Redesigning a minibinder for protein-L-isoaspartate O-methyltransferase

The target is protein-L-isoaspartate O-methyltransferase from Bacteroidota.

Target sequence: MKKGDKVLEIGTGSGYQTCILMELGADVYTIERQESLYNRTIQVLPYMGYNPKFFLGDGSKGIPGNAPYDKIIVTAGAPFVPEIMLKQLKIGGVFVIPVGDEKAQKMVTILRVGENDFERIELDTFRFVPLVGDQAW

Starting binder sequence: MDLRLNLDGYSQREAVRMYRYLDEAVDDQYAVLQHGPGGVVLEVSDVSEDELDDIIDSVEEAAEEEGDEVVEELLELLREFRRNN

Folding the sequences together gives this model.
């Protein structure tokens, strides 16, 4: 996460992650499907001093009207990676989503390397303690 | 084209209701309601002229059936958008 990144967050929820992203310097676009959560967060976050761009709508399609994004972060798991959102990334942008069912999810990271070229990075590799000097772990 | 309706003059409840009516009127498009420092905007991205006409027809039918002032306001905003685009 770089300061000034244009970040799409799918699933505003309580706004907790939204605030973290904004403390890291992101320009946050956040979408929520639930009207009650949307209505609450558009009041609460500005009162706390956070003014992201809030959206009410079906987040499964991203927010194409404000695309492209440096990063897209999905907070709720999905059964598969929604390809329509991948094309809303800038080239060099990163998509992060938990994939699977409620009992077994893996974090999937996808890098857009070209106009129609994507590189998937799976995080299910078992990790040993790295042998990298005094900065290991 | 992007259909964008400025809803700054409406309450939060009215804006959410306009979103519902518009979302029900779209077919292959996606409606979102935006709230932020730039104001309140109801948007449908990537709409053709024919698709806009279909959306207006659908909202017009809803306005005739519902008698809800909110859907009549939405219809007026859509018609003004169409005239200007």

All structures and changes in binding described here are computed predictions, not measurements.

1. Is Q12R+R20E+L33V+E43D predicted to sacrifice binding strength? Yes, a great deal, and the variant cannot be placed reliably on the target. In the starting binder, Q12 on the first helix hydrogen-bonds to target N39 and Q43, and R20 forms a salt bridge with target E35. Binder L33, on the second strand, rests against target Y38 and L56, while E43 only grazes target G65. R20E could turn attraction into repulsion, and valine shortens a hydrophobic contact, but no single edit can be blamed.

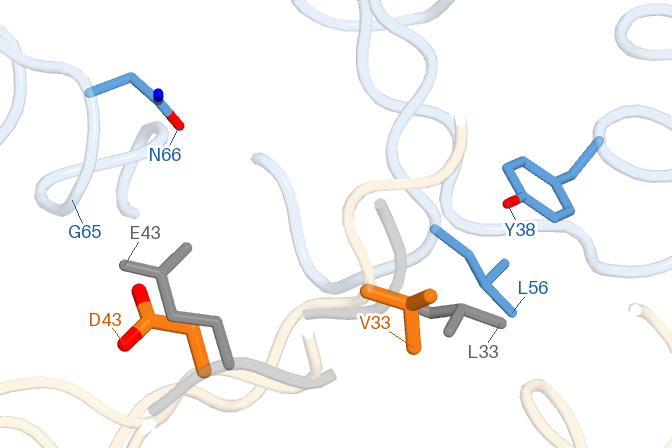
Binder edits L33V+E43D near target Y38, L56, G65 and N66, with old side chains gray, new ones orange and target residues blue. Each close-up shows one of several predicted models, with close polar atoms joined by dashes; the text goes by what most predictions agree on, which may be fewer bonds.

2. Would the binder be expected to bind better or worse after Y19H+R20Y? Far worse, with no dependable model of the complex. Binder Y19, on the first helix, lies against target L56 and G57. Histidine offers that surface a smaller, more polar ring, and tyrosine cannot supply R20's positive charge to target E35. Either change could matter.

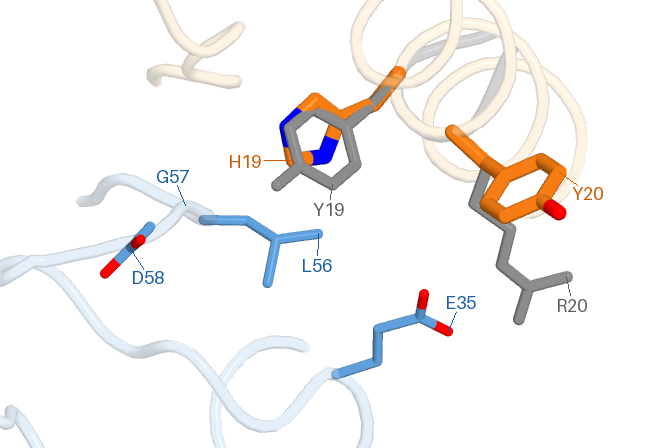
Y19H+R20Y, laid onto the earlier design's pose, near target E35, L56, G57 and D58.

3. If the binder carried Y19W, would it be predicted to hold the target more firmly? No, less firmly. Tryptophan keeps tyrosine's contacts with target L56 and G57, reaches target E35 and adds a hydrogen bond to the L56 backbone. These contacts do not explain the loss, though the larger ring may fit awkwardly.

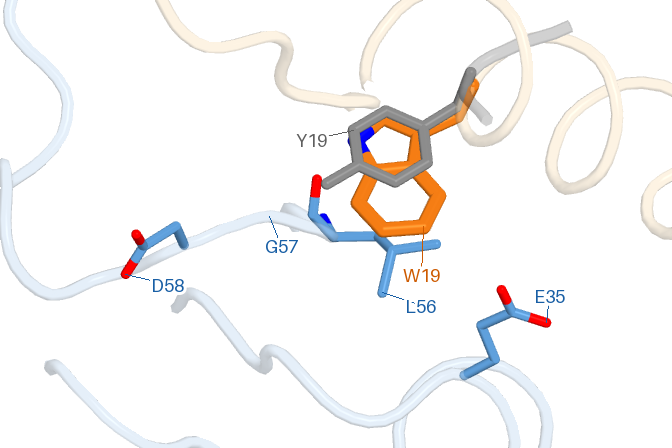
Y19W beside target E35, L56, G57 and D58.

4. Which better describes the L33H variant in the predictions: a stronger binder than the best design so far, or a weaker one? A much weaker one, with no settled position on the target. Binder L33 makes backbone hydrogen bonding with target L56, and its side chain meets both L56 and Y38. A rigid, polar histidine probably suits that hydrophobic spot poorly.

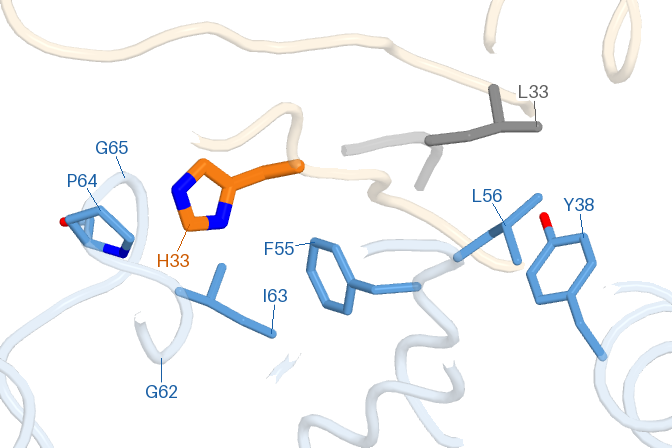
L33H, laid onto the earlier design's pose, near target Y38, F55 and L56.

5. What does Y19N+R20Y do to predicted affinity for the target? It reduces it sharply, and the binding arrangement becomes uncertain. Asparagine has no ring to lay against target L56 and G57, and the charge that pairs with target E35 is gone. This variant shares R20Y with variant 2, so that edit could account for both results, but so could the changes at binder position 19.

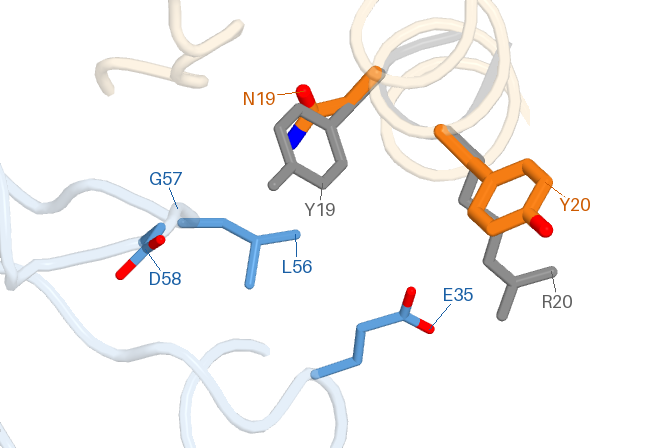
Y19N+R20Y, laid onto the earlier design's pose, near target E35, L56, G57 and D58.

6. Does N6D+Q12N+Y30S+Q34E leave modelled binding better or worse than in the best design so far? Better, and all these edits are carried forward. The shorter binder N12 keeps the hydrogen bond to target N39 but gives up Q12's contacts with I42 and Q43. In a binder loop, S30 only brushes target D58 and K61, where Y30 lay against K61, and the backbone of nearby binder D28 gains a hydrogen bond to K61. On the second strand, E34 keeps the contact with target F55 and adds a salt bridge to target K53. Binder position 6 has no lasting target contact before or after. The gain belongs to the set as a whole.

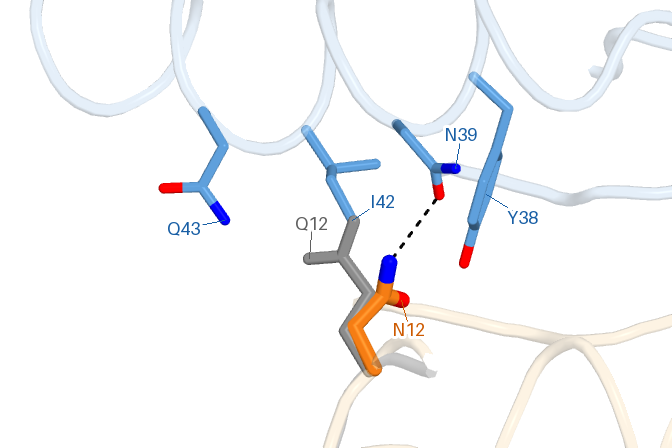
Q12N beside target Y38, N39, I42 and Q43.

7. Is A31T+L33F expected to sacrifice binding strength? Yes, heavily, leaving no trustworthy placement. Binder A31 sits in a loop at the fringe of target L56 and G57, where threonine adds a branch. Phenylalanine keeps position 33 hydrophobic, but its ring may not fit where leucine meets target Y38 and L56. The two effects cannot be separated.

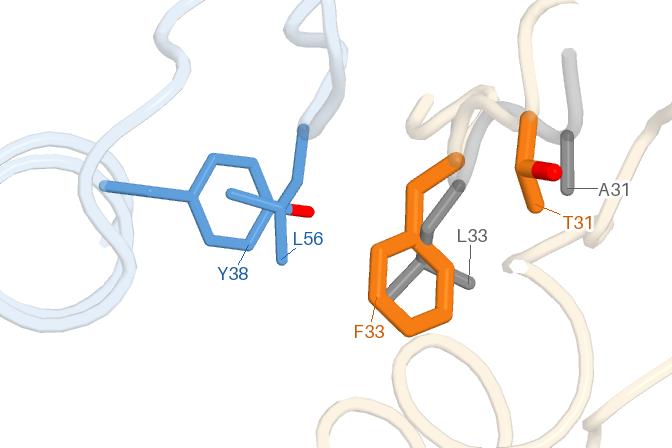
A31T+L33F near target Y38 and L56.

8. Would predicted binding be better or worse after N12H+V16H+Y19L+E34R? Far worse, and the model finds no convincing complex. The helix edits replace the hydrogen-bond partner of target N39, the valine that touches target E35 and L56, and the ring over L56 and G57. E34R also puts a positive charge where the binder paired with the positive target K53. Any of these could contribute.

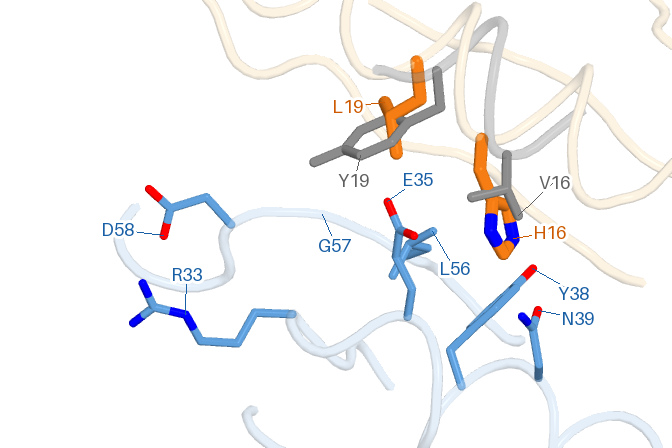
V16H+Y19L near target E35, Y38, L56 and G57.

9. With E34Q, would the modelled binder hold the target more firmly? No, about as firmly as before, so E34 stays. Restoring the original glutamine removes the salt bridge with target K53 but keeps the contact with target F55. The bridge therefore seems dispensable, and the gain in variant 6 more likely comes from its other edits.

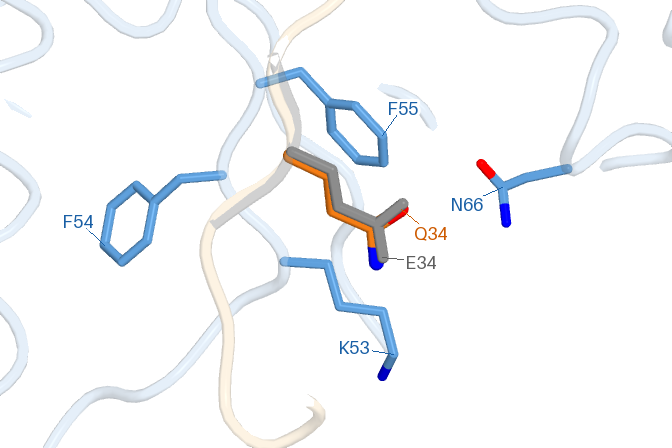
E34Q beside target K53, F54, F55 and N66.

10. Is the Y19E+S45W variant predicted to be a stronger binder than the best design so far, or a weaker one? A weaker one. Binder E19 still touches target L56 but loses G57. In a binder loop, W45 spreads across target I63, P64 and G65, where serine touched P64. Trading a ring for a charge beside the hydrophobic L56 is a plausible cost, though the tryptophan's own effect is unknown.

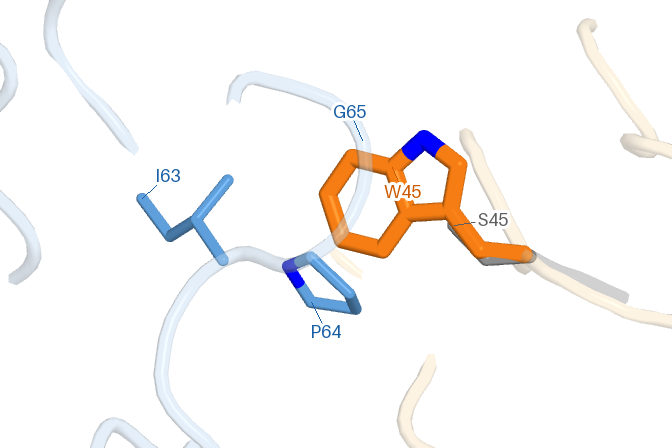
S45W beside target I63, P64 and G65.

11. What does E43D+S45R do to computed affinity? It leaves it about the same, and neither edit is kept. On the binder's third strand, the shorter D43 loses its faint contact with target G65, while R45 touches both P64 and G65. Elsewhere, the hydrogen bond between binder N12 and target N39 disappears. These changes may be minor, or they may offset one another.

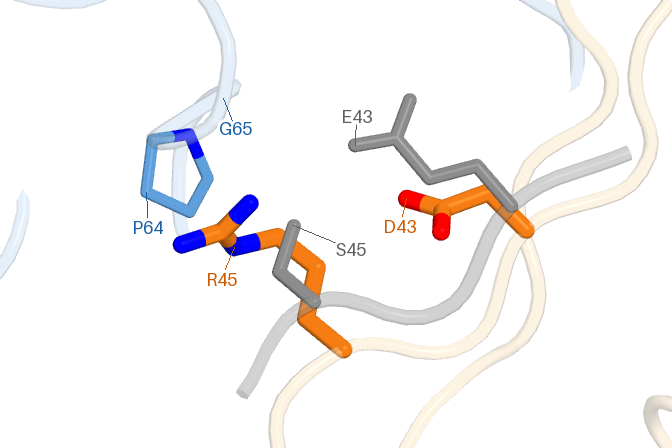
E43D+S45R near target P64 and G65.

12. Does Y19F leave predicted binding better or worse than in the best design so far? Neither; it looks about equal, and tyrosine is retained. Phenylalanine lies against target L56 and G57 just as tyrosine does. This suggests that the six-membered ring does the work at binder position 19 and the hydroxyl adds little.

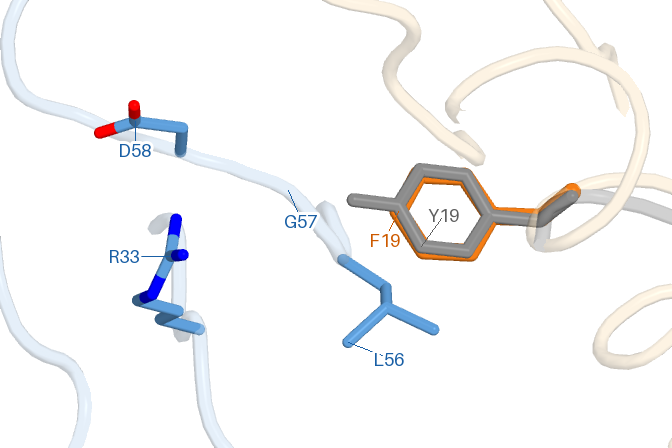
Y19F beside target R33, L56, G57 and D58.

13. Does Y19I+V32A sacrifice binding strength in the model? Yes, by a wide margin, and no reliable bound arrangement emerges. Isoleucine is hydrophobic but lacks the flat face that Y19 presents to target L56 and G57. Alanine trims binder V32, which leans on target F55 from the second strand. Weakening these neighbouring contacts together may be more than the interface tolerates.

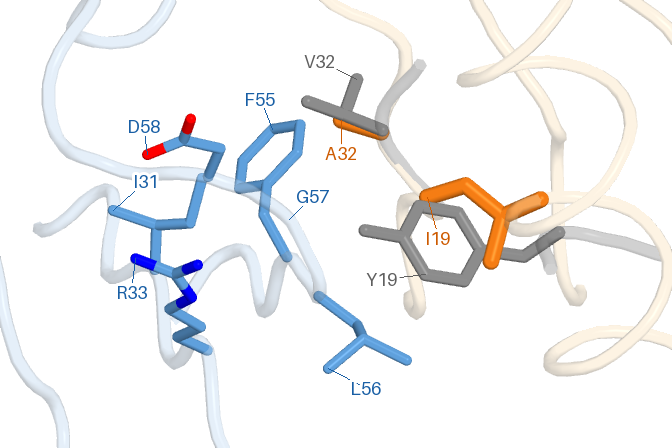
Y19I+V32A near target F55, L56 and G57.

14. Would the binder be predicted to bind better or worse after Y19A+V32A+H35L+E43T? Worse, and it settles into a different pose. Previously, binder H35 lay against target I42 and F54, with backbone hydrogen bonding to F54. Now L35 touches target V44 and Y47, A19 moves from target L56 and G57 to Y16, and A32 from target F55 to S14. Binder T43 has no persistent contact. Removing so much side-chain surface probably loosens the hold on the original site.

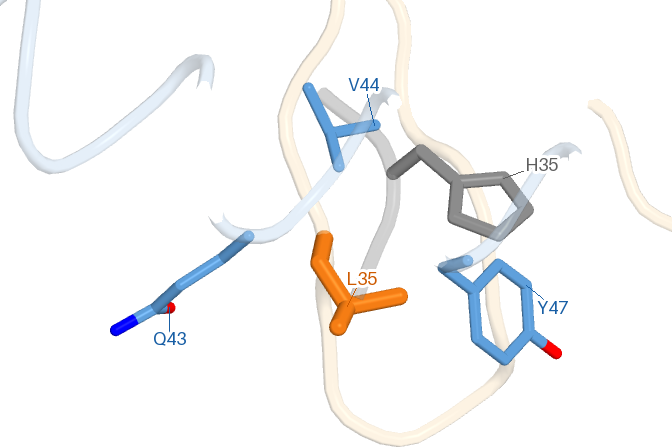
H35L, with the old binder laid onto the new pose, near target Q43, V44 and Y47.

15. If the binder carried L33Y, would its predicted hold on the target be firmer? No, far less firm, with its position left in doubt. Tyrosine puts a large ring where leucine fits against target Y38 and L56. Histidine fares similarly, as does the variant containing phenylalanine, so this spot appears unsuited to rings.

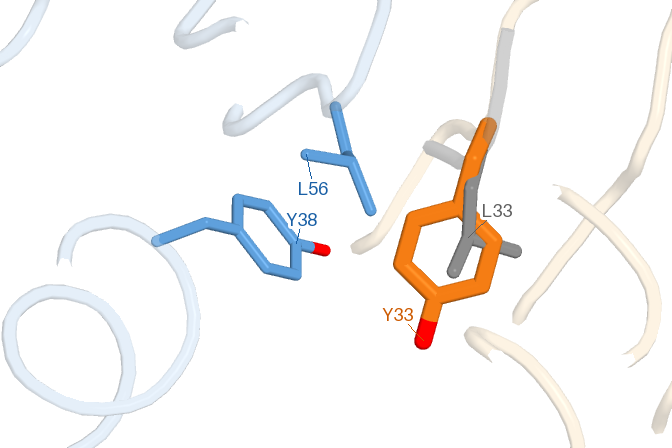
L33Y near target Y38 and L56.

16. Which better describes the L33V variant as modelled: stronger than the best design so far, or weaker? Weaker, though less severely than with the rings. Binder V33 keeps the backbone hydrogen bonding and side-chain contact with target L56 but no longer reaches target Y38. Leucine's extra length seems to fill space that valine leaves empty.

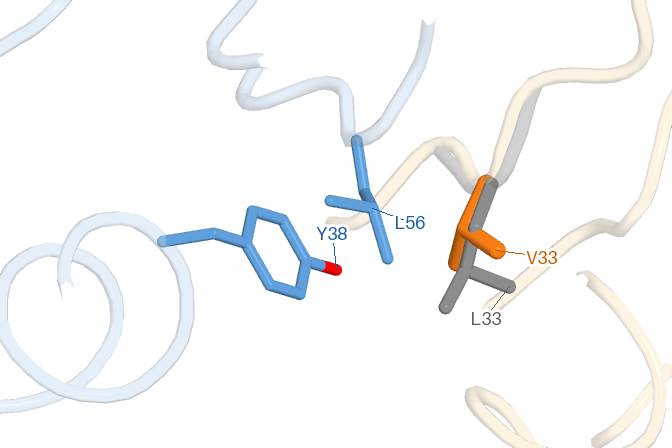
L33V beside target Y38 and L56.

17. What does E43Q do to expected affinity? It raises it, and the edit is carried forward. Binder E43 grazed target G65, whereas Q43 lightly touches target F55 and N66. A neutral amide may sit more comfortably than a charge at this edge, but such faint contacts do not establish the reason.

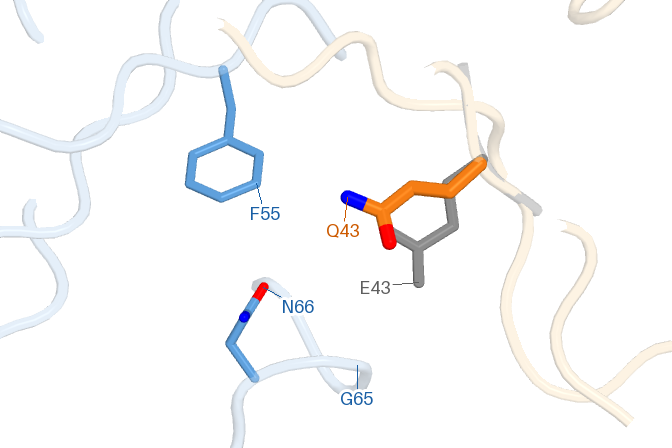
E43Q near target F55, G65 and N66.

18. Does V41F+D54A leave predicted binding better or worse than in the best design so far? Better, and both edits are kept. Neither binder position 41, on the third strand, nor 54, on the second helix, makes lasting contact with the target before or after, so contacts do not explain the gain. Phenylalanine might fill out the binder's own packing, and alanine favors helices more than aspartate does, so the benefit could be indirect.

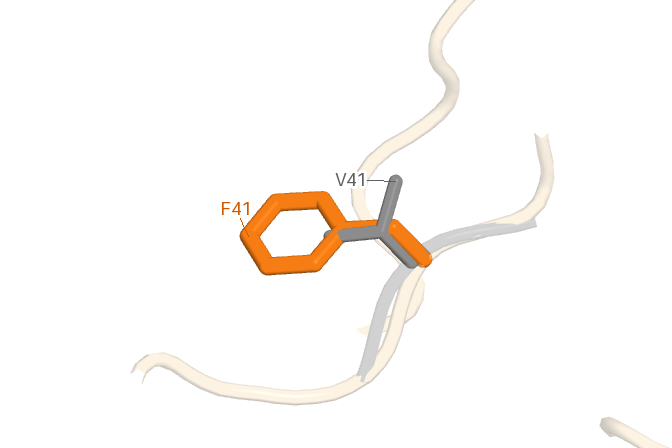
V41F in the binder, with no target residue close enough to be drawn.

The best design overall is variant 18, which carries N6D+Q12N+Y30S+Q34E+V41F+E43Q+D54A relative to the start. It is predicted to bind far better than the starting binder, and its interface is modelled with confidence.

Final binder sequence: MDLRLDLDGYSNREAVRMYRYLDEAVDDQSAVLEHGPGGVFLQVSDVSEDELDAIIDSVEEAAEEEGDEVVEELLELLREFRRNN

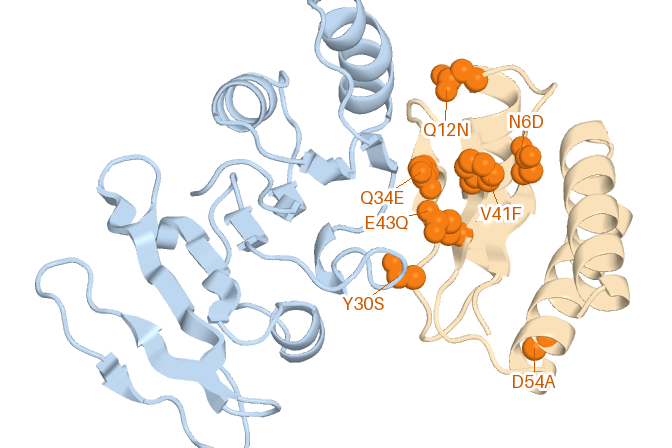
The whole final complex, with the target pale blue, the binder pale orange and side chains that differ from the start as orange spheres.

For this target, the predictions favor a binder strand paired with the target strand that runs through F54, F55 and L56. Binder L33 and H35 supply the backbone hydrogen bonds, V32 and E34 lie against target F55, and H35 also meets target I42. Position 33 appears to need leucine's size and shape to reach both target Y38 and L56, so avoid rings and the shorter valine there. Position 34 accepts glutamate or glutamine, and its salt bridge to target K53 is absent from the final model.

On the binder's first helix, the predictions favor tyrosine or phenylalanine at position 19, over target L56 and G57. Tryptophan does worse, as does every variant with another replacement there, though those all carry further edits. It is prudent to keep V16 against target E35 and L56 and the positive R20 paired with E35, along with V32 and H35 on the strand, although none is tested alone.

At the edges, the favored design uses small polar side chains, with N12 hydrogen-bonding to target N39 and S45 to the backbone of target G65, and it prefers glutamine to glutamate at position 43. Avoid adding bulk just to gain contacts. The predicted gains here come from leaving the central hydrophobic fit intact while adjusting its surroundings and the binder's own framework.